# Tuning a minibinder against a DUF5655 protein

The target is a DUF5655 domain-containing protein from an unclassified Chitinophaga: MTTMNYIAENPQIAHFFAGKSEITKGLFNHFAAQFEKFGPLSFVSTKTMVAITAGDADSRRIAWVTQLGKNFVHVVFPFPELYPDNLCFVKMGQVPGSQQFNHHFRMYHNEDVNEEVKKYMQLAYTTIR

The starting binder has 63 residues: MPEKISAEELLKRVRSALGYIYLKLLLGEEGFEEMTDEEKIEPAKEIIRRILRAIDRFIEANQ

This is the structural model for those sequences.
Amino acid sequence: MTTMNYIAENPQIAHFFAGKSEITKGLFNHFAAQFEKFGPLSFVSTKTMVAITAGDADSRRIAWVTQLGKNFVHVVFPFPELYPDNLCFVKMGQVPGSQQFNHHFRMYHNEDVNEEVKKYMQLAYTTIR
Amino acid sequence: MPEKISAEELLKRVRSALGYIYLKLLLGEEGFEEMTDEEKIEPAKEIIRRILRAIDRFIEANQ
Repeated sequence: MTTMNYIAENPQIAHFFAGKSEITKGLFNHFAAQFEKFGPLSFVSTKTMVAITAGDADSRRIAWVTQLGKNFVHVVFPFPELYPDNLCFVKMGQVPGSQQFNHHFRMYHNEDVNEEVKKYMQLAYTTIR
Repeated sequence: MPEKISAEELLKRVRSALGYIYLKLLLGEEGFEEMTDEEKIEPAKEIIRRILRAIDRFIEANQ
């Protein structure tokens, strides 16, 4: 399977990947490729993390790449409600004082993007405003 | 109506959840070196409960 190089195609986020392993870069590229199947994405550099938008850079932010580890990528989906019945989220919780419910996905292998994760990718694309 | 999944898909979901428990919580992978035993055990118990529930629902759906 040929996976697009989202890091090379998006130089505005390249600095987050400086010094990161080829494993971690590959995980990000695979995650992005699978997510893009549900619609156009943009990758926005913030001070500390990558924001993923549903459309162009000014579109709604539907996921956050919050940590790039030695062999993992950590992603948060800020859903407007809690989806507690799952196997894919390692942590879930309400942001204090808001109706934002952060759902944490930690990816160690390409296969971690299974049908359940893809369901939530689609849900993020269609429901997060 | 409950989501219908194949046995292969169930095994993929369980493999990912168990892999997380083993690599992150029990082996002390990156970011866990400062966690107490209780801080590791409670998240693991929660994930195990979800795995057991998913397996039970699969078994019920195939009876």

The target's site offers hydrophobic side chains (Leu87, Val90, Tyr108), acidic ones (Asp85, Asp112, Glu115, Glu116) and basic ones (Lys70, Arg106, Lys119). All structures and binding effects here are computed predictions, not experimental findings.

## 1. Positions 9, 20 and 50

Does mutating the binder's Glu9 to Tyr, Tyr20 to Ser and Arg50 to Trp leave the target bound more firmly? No, far less firmly, by prediction.

Originally, Glu9 meets target Glu115, Tyr20 lies against target Val90 and Arg106, and Arg50 hydrogen-bonds to target Asn86 and Phe89. This candidate cannot be placed reliably, and no single mutation can be blamed. The start remains the running best.

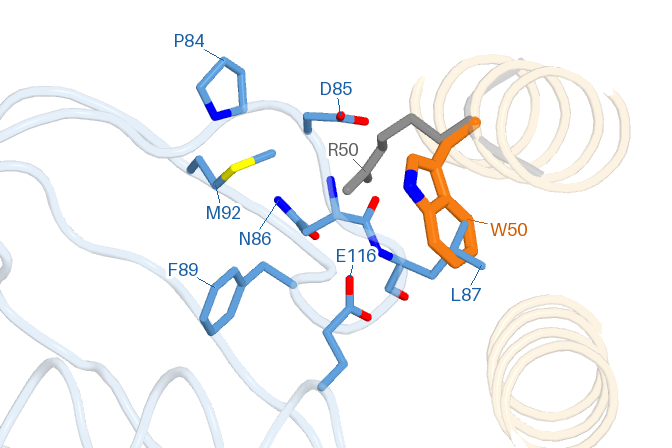
Arg50 to Trp, overlaid on the earlier pose, with the old side chain gray, the new orange, and target residues including Asn86, Leu87 and Phe89 blue. Here and below, any dashes link polar atoms that lie close in one sampled model; the text counts only contacts that most of the models share.

## 2. Positions 12, 30 and 32

Are Lys12 to Gln, Glu30 to Lys and Phe32 to Trp likely to harm binding? Yes, they are predicted to be harmful.

Binder Glu30 rests against target Gly69, Lys70 and Phe72, hydrogen-bonding to Lys70's backbone. Lysine loses this hold, perhaps partly through charge repulsion. Gln12 still grazes target Asn114, while Trp32 makes no lasting contact.

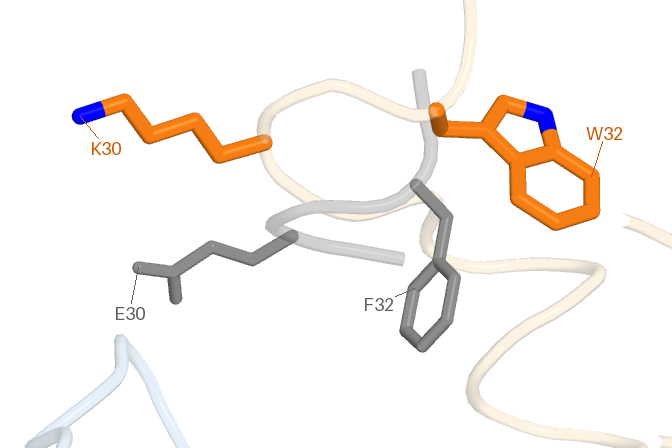
Glu30 to Lys and Phe32 to Trp, with the old binder overlaid on the new pose and no target residue near enough to draw.

## 3. Positions 16 and 50

Would Ser16 to Lys and Arg50 to Leu hurt how this binder sticks? Yes, they are predicted to hurt badly.

They replace the hydrogen-bonding partners of target Asp112, Asn86 and Phe89. No dependable bound arrangement emerges, and either mutation could be responsible.

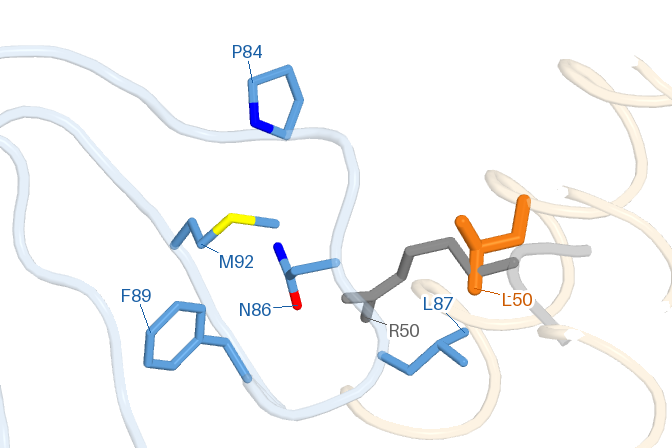
Arg50 to Leu near target Asn86, Leu87 and Phe89.

## 4. Positions 12 and 24

Do Lys12 to Arg and Lys24 to Leu give a firmer hold than the running best? Yes, the modelled hold is firmer, and both carry forward.

Their own contacts do not explain it: position 12 still only brushes target Asn114, and position 24 stays off the interface. Elsewhere, binder Ala17 reaches target Leu87 and binder Tyr20 engages target Cys88, suggesting that the first helix settles differently.

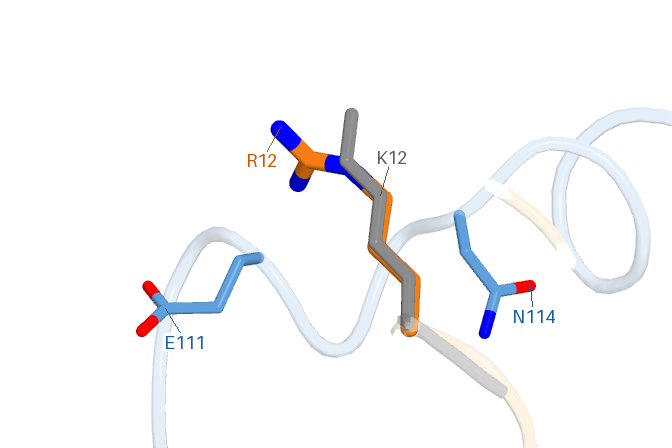
Lys12 to Arg near target Glu111 and Asn114.

## 5. Position 30

Is Glu30 to Met likely to be harmful? Yes, binding is expected to weaken.

Methionine lies against target Val90 and Arg106, giving up the contacts with Gly69, Lys70 and Phe72. The new packing seems a poor substitute for glutamate's hydrogen-bonded attachment to that loop.

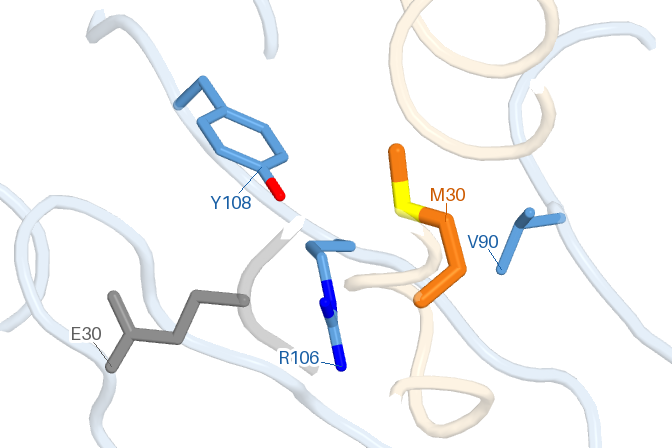
Glu30 to Met near target Val90, Arg106 and Tyr108, with the old binder overlaid on the new pose.

## 6. Position 9

Would Glu9 to Lys hurt the binder's grip? No, the prediction shows no real effect, and Glu9 stays.

Lysine removes a like-charge pairing with target Glu115 but loses the hydrogen bond to its backbone. Elsewhere, salt bridges form while packing against target Leu87 thins, so gains and losses may cancel.

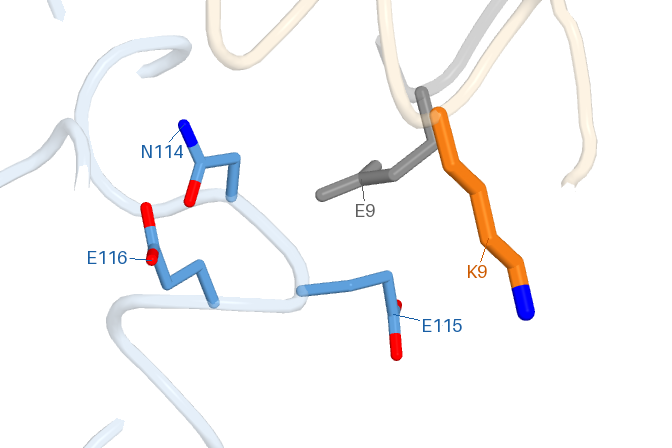
Glu9 to Lys beside target Asn114, Glu115 and Glu116.

## 7. Positions 13, 29 and 54

Is the target held more firmly after Arg13 to Asn, Glu29 to Leu and Ala54 to Met? No, computed binding is far weaker.

Binder Arg13 and Ala54 both sit against target Leu87, while Glu29 only skims target Tyr108. Asparagine may be too short or methionine too bulky, but without a trustworthy pose these remain guesses.

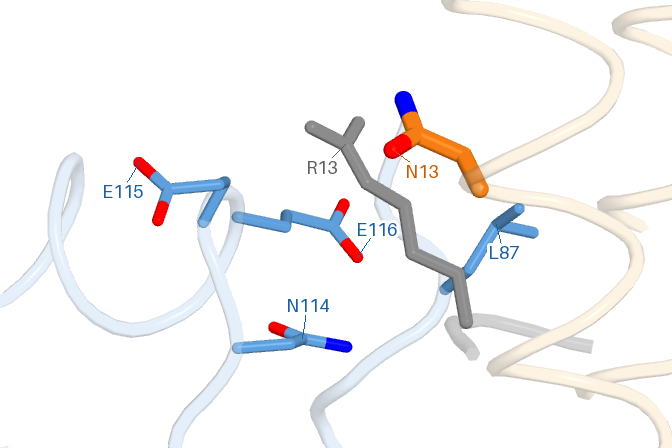
Arg13 to Asn near target Leu87, Glu115 and Glu116.

## 8. Positions 12, 50 and 54

Are Arg12 to Glu, Arg50 to Leu and Ala54 to Lys likely to damage binding? Yes, the predicted damage is large.

The candidate has no convincing placement. Leucine cannot make arginine's side-chain hydrogen bonds, lysine may crowd target Leu87, and glutamate adds negative charge near an acidic region. Their effects cannot be separated.

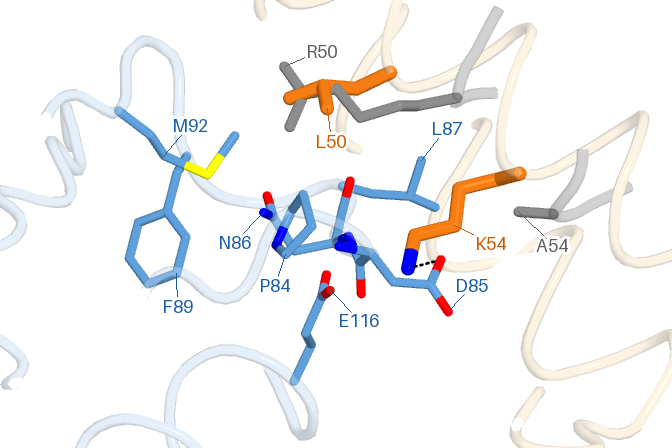
Arg50 to Leu and Ala54 to Lys near target Asp85, Asn86, Leu87 and Phe89.

## 9. Position 47

Would Ile47 to Arg hurt how the binder sticks? No, it is actually predicted to help, and it joins the running best.

Isoleucine hardly reaches target Val90. Arginine lies against it and hydrogen-bonds to the backbone of target Leu87 and Phe89. A long side chain tipped with donors probably suits this loop's exposed carbonyls, although the binder's Ala17 and Tyr20 lose the contacts gained in candidate 4.

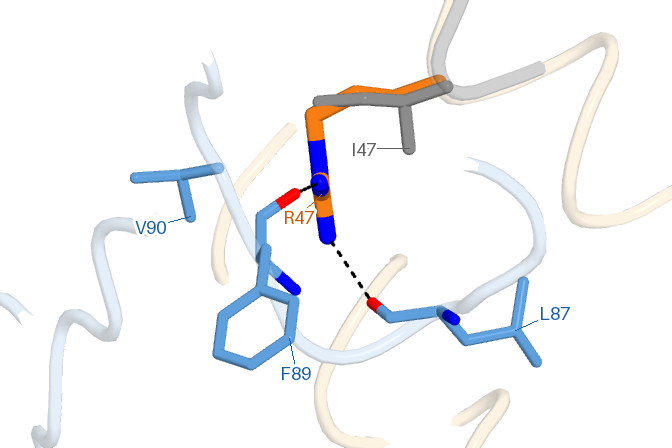
Ile47 to Arg beside target Leu87, Phe89 and Val90.

## 10. Positions 20 and 31

Do Tyr20 to Leu and Gly31 to Val tighten the hold? No, it is modelled as much looser.

Binder Tyr20 covers target Val90 and Arg106, and binder Gly31's backbone hydrogen-bonds to that same arginine. Losing the ring or restricting the loop could each explain why no reliable complex emerges.

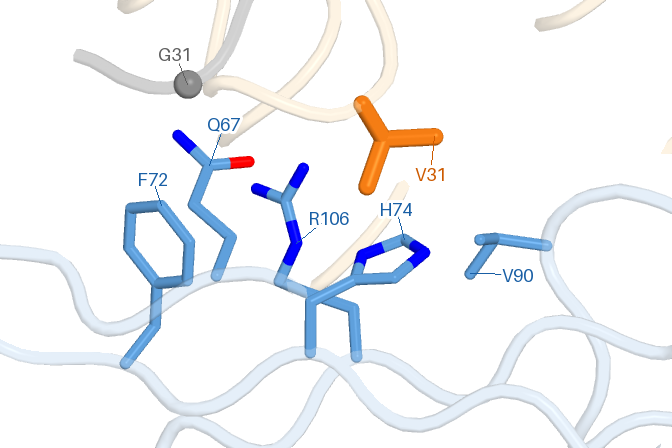
Gly31 to Val, overlaid on the earlier pose, near target Phe72, Val90 and Arg106.

## 11. Positions 16, 43 and 57

Are Ser16 to Tyr, Pro43 to Ser and Arg57 to Glu likely to be harmful? No, they are predicted to be beneficial, and all carry forward.

Tyr16 trades serine's hydrogen bond to target Asp112 for broad contact with target Cys88, Phe105, Arg106 and Asp112, plus a hydrogen bond to Arg106's backbone. Ser43 merely grazes target Val90, and Glu57 turns a salt bridge with target Asp85 into a like-charge pairing. The added packing is a plausible contributor, but no mutation is tested alone.

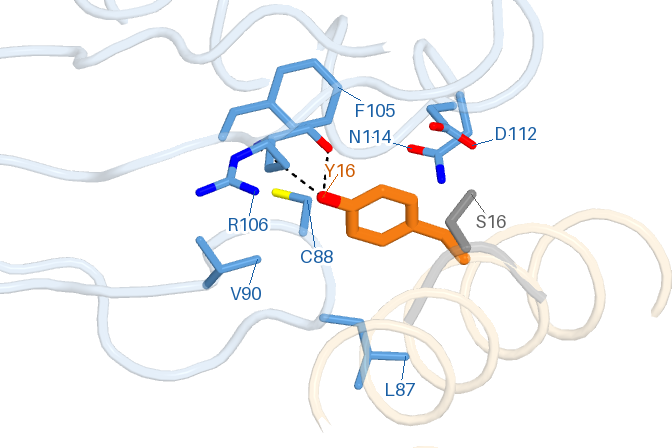
Ser16 to Tyr among target Cys88, Phe105, Arg106 and Asp112.

## 12. Positions 9 and 30

Would Glu9 to Leu and Glu30 to Arg hurt binding? Yes, severely, according to the prediction.

Leu9 still touches target Glu115 but lacks the hydrogen bond. Arg30 keeps only a glancing contact with target Lys70, which may repel it. Binder Tyr16 also loses its packing against target Arg106.

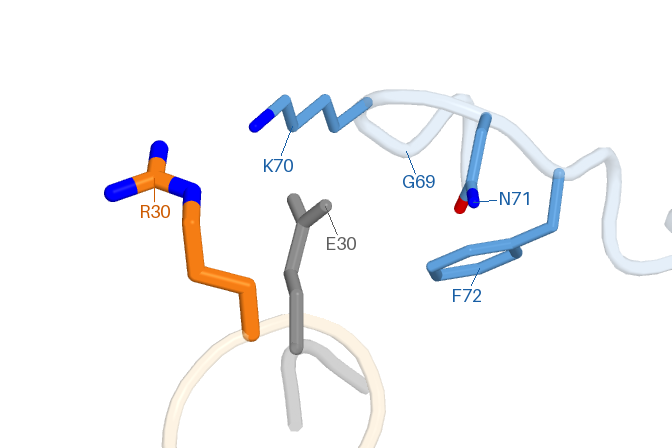
Glu30 to Arg near target Gly69, Lys70 and Phe72.

## 13. Positions 9 and 23

Do Glu9 to Gln and Leu23 to Gln secure the target more firmly? No, about as firmly in the model, so neither is kept.

Gln9 stays against target Glu115, without the hydrogen bond, and Gln23 preserves contact with target Tyr108. New salt bridges from binder Arg13 to target Glu115 and Glu116 may offset the loss.

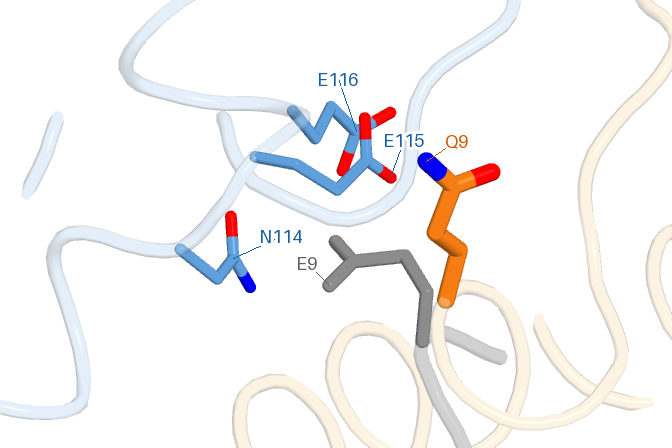
Glu9 to Gln beside target Asn114, Glu115 and Glu116.

## 14. Position 20

Is Tyr20 to Thr likely to harm binding? Yes, the expected harm is large.

Threonine still reaches target Val90 but not Arg106, and binder Tyr16 stops packing against that arginine too. The large ring apparently supports its neighbor's contact as well as making its own.

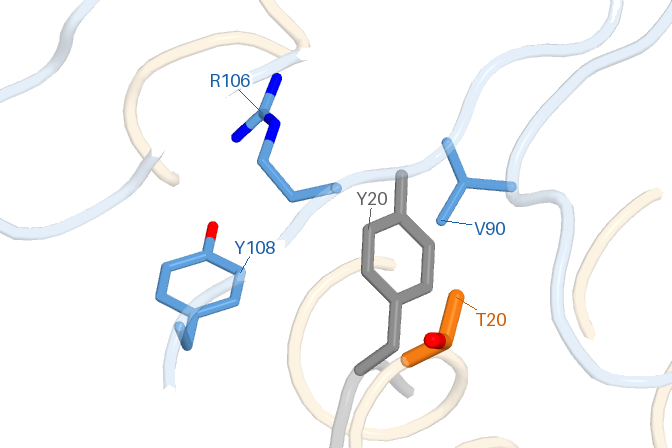
Tyr20 to Thr near target Val90, Arg106 and Tyr108.

## 15. Positions 9 and 30

Would Glu9 to Ile and Glu30 to Leu weaken the grip? Yes, they are predicted to weaken it.

The hydrogen bonds to target Glu115 and Lys70 disappear, and Leu30 misses target Gly69 and Phe72. Since position 9 tolerates other mutations, losing Glu30 is the likelier cause.

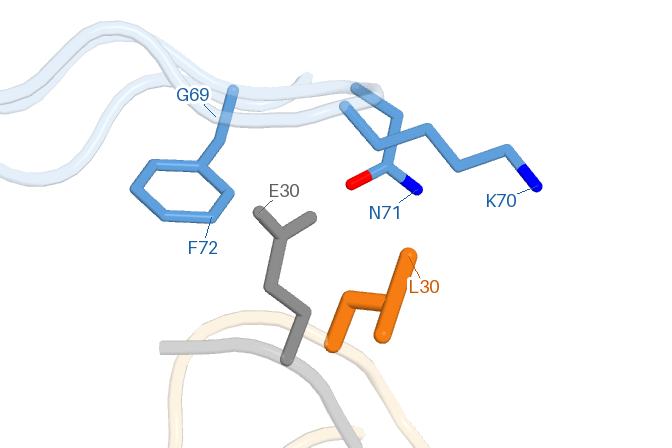
Glu30 to Leu near target Gly69, Lys70 and Phe72.

## 16. Positions 50 and 57

Do Arg50 to Ala and Glu57 to Gly leave the target more firmly bound? No, predicted binding is about the same, and the running best stands.

Ala50 loses the hydrogen bond to target Phe89, while Gly57 removes the like charge beside target Asp85. Binder Arg47 picks up the backbone of target Asn86, perhaps supplying cover that earlier candidates without Arg50 lack.

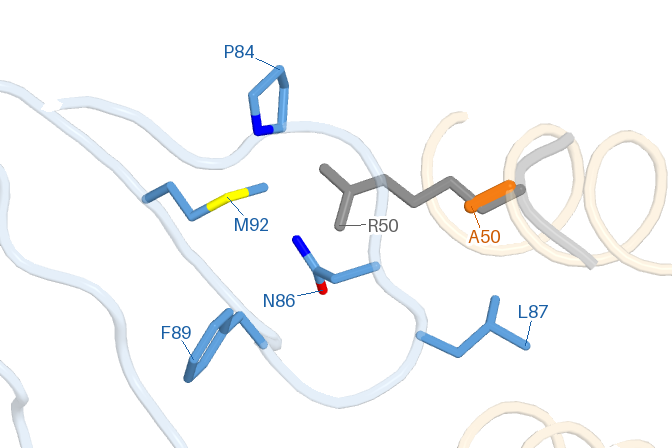
Arg50 to Ala near target Asn86, Leu87 and Phe89.

## What the target wants

The best design overall is candidate 11: MPEKISAEELLRRVRYALGYIYLLLLLGEEGFEEMTDEEKIESAKERIRRILRAIDEFIEANQ

It carries Lys12 to Arg, Ser16 to Tyr, Lys24 to Leu, Pro43 to Ser, Ile47 to Arg and Arg57 to Glu. It is predicted to bind far better than the start, with a confidently modelled interface.

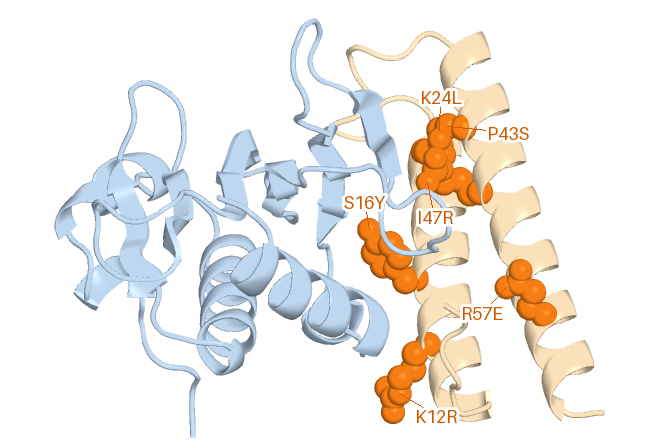
The final complex, with the target pale blue, the binder pale orange and side chains that differ from the start as orange spheres.

The predictions favor tyrosines at binder positions 16 and 20, packed around target Arg106, though only Tyr20 is tested alone. They also favor side chains that hydrogen-bond to the target's backbone: Glu30 at target Lys70, and Arg47 at target Phe89 and Val90.

Binder position 9 tolerates lysine or glutamine, and Arg50 appears dispensable alongside Arg47 and Gly57. Arg13 and Ala54, against target Leu87, and Gly31 in the binder's loop seem worth keeping, on evidence from combined mutations only. Above all, the predictions disfavor shrinking Tyr20 or replacing Glu30 with a basic or hydrophobic side chain.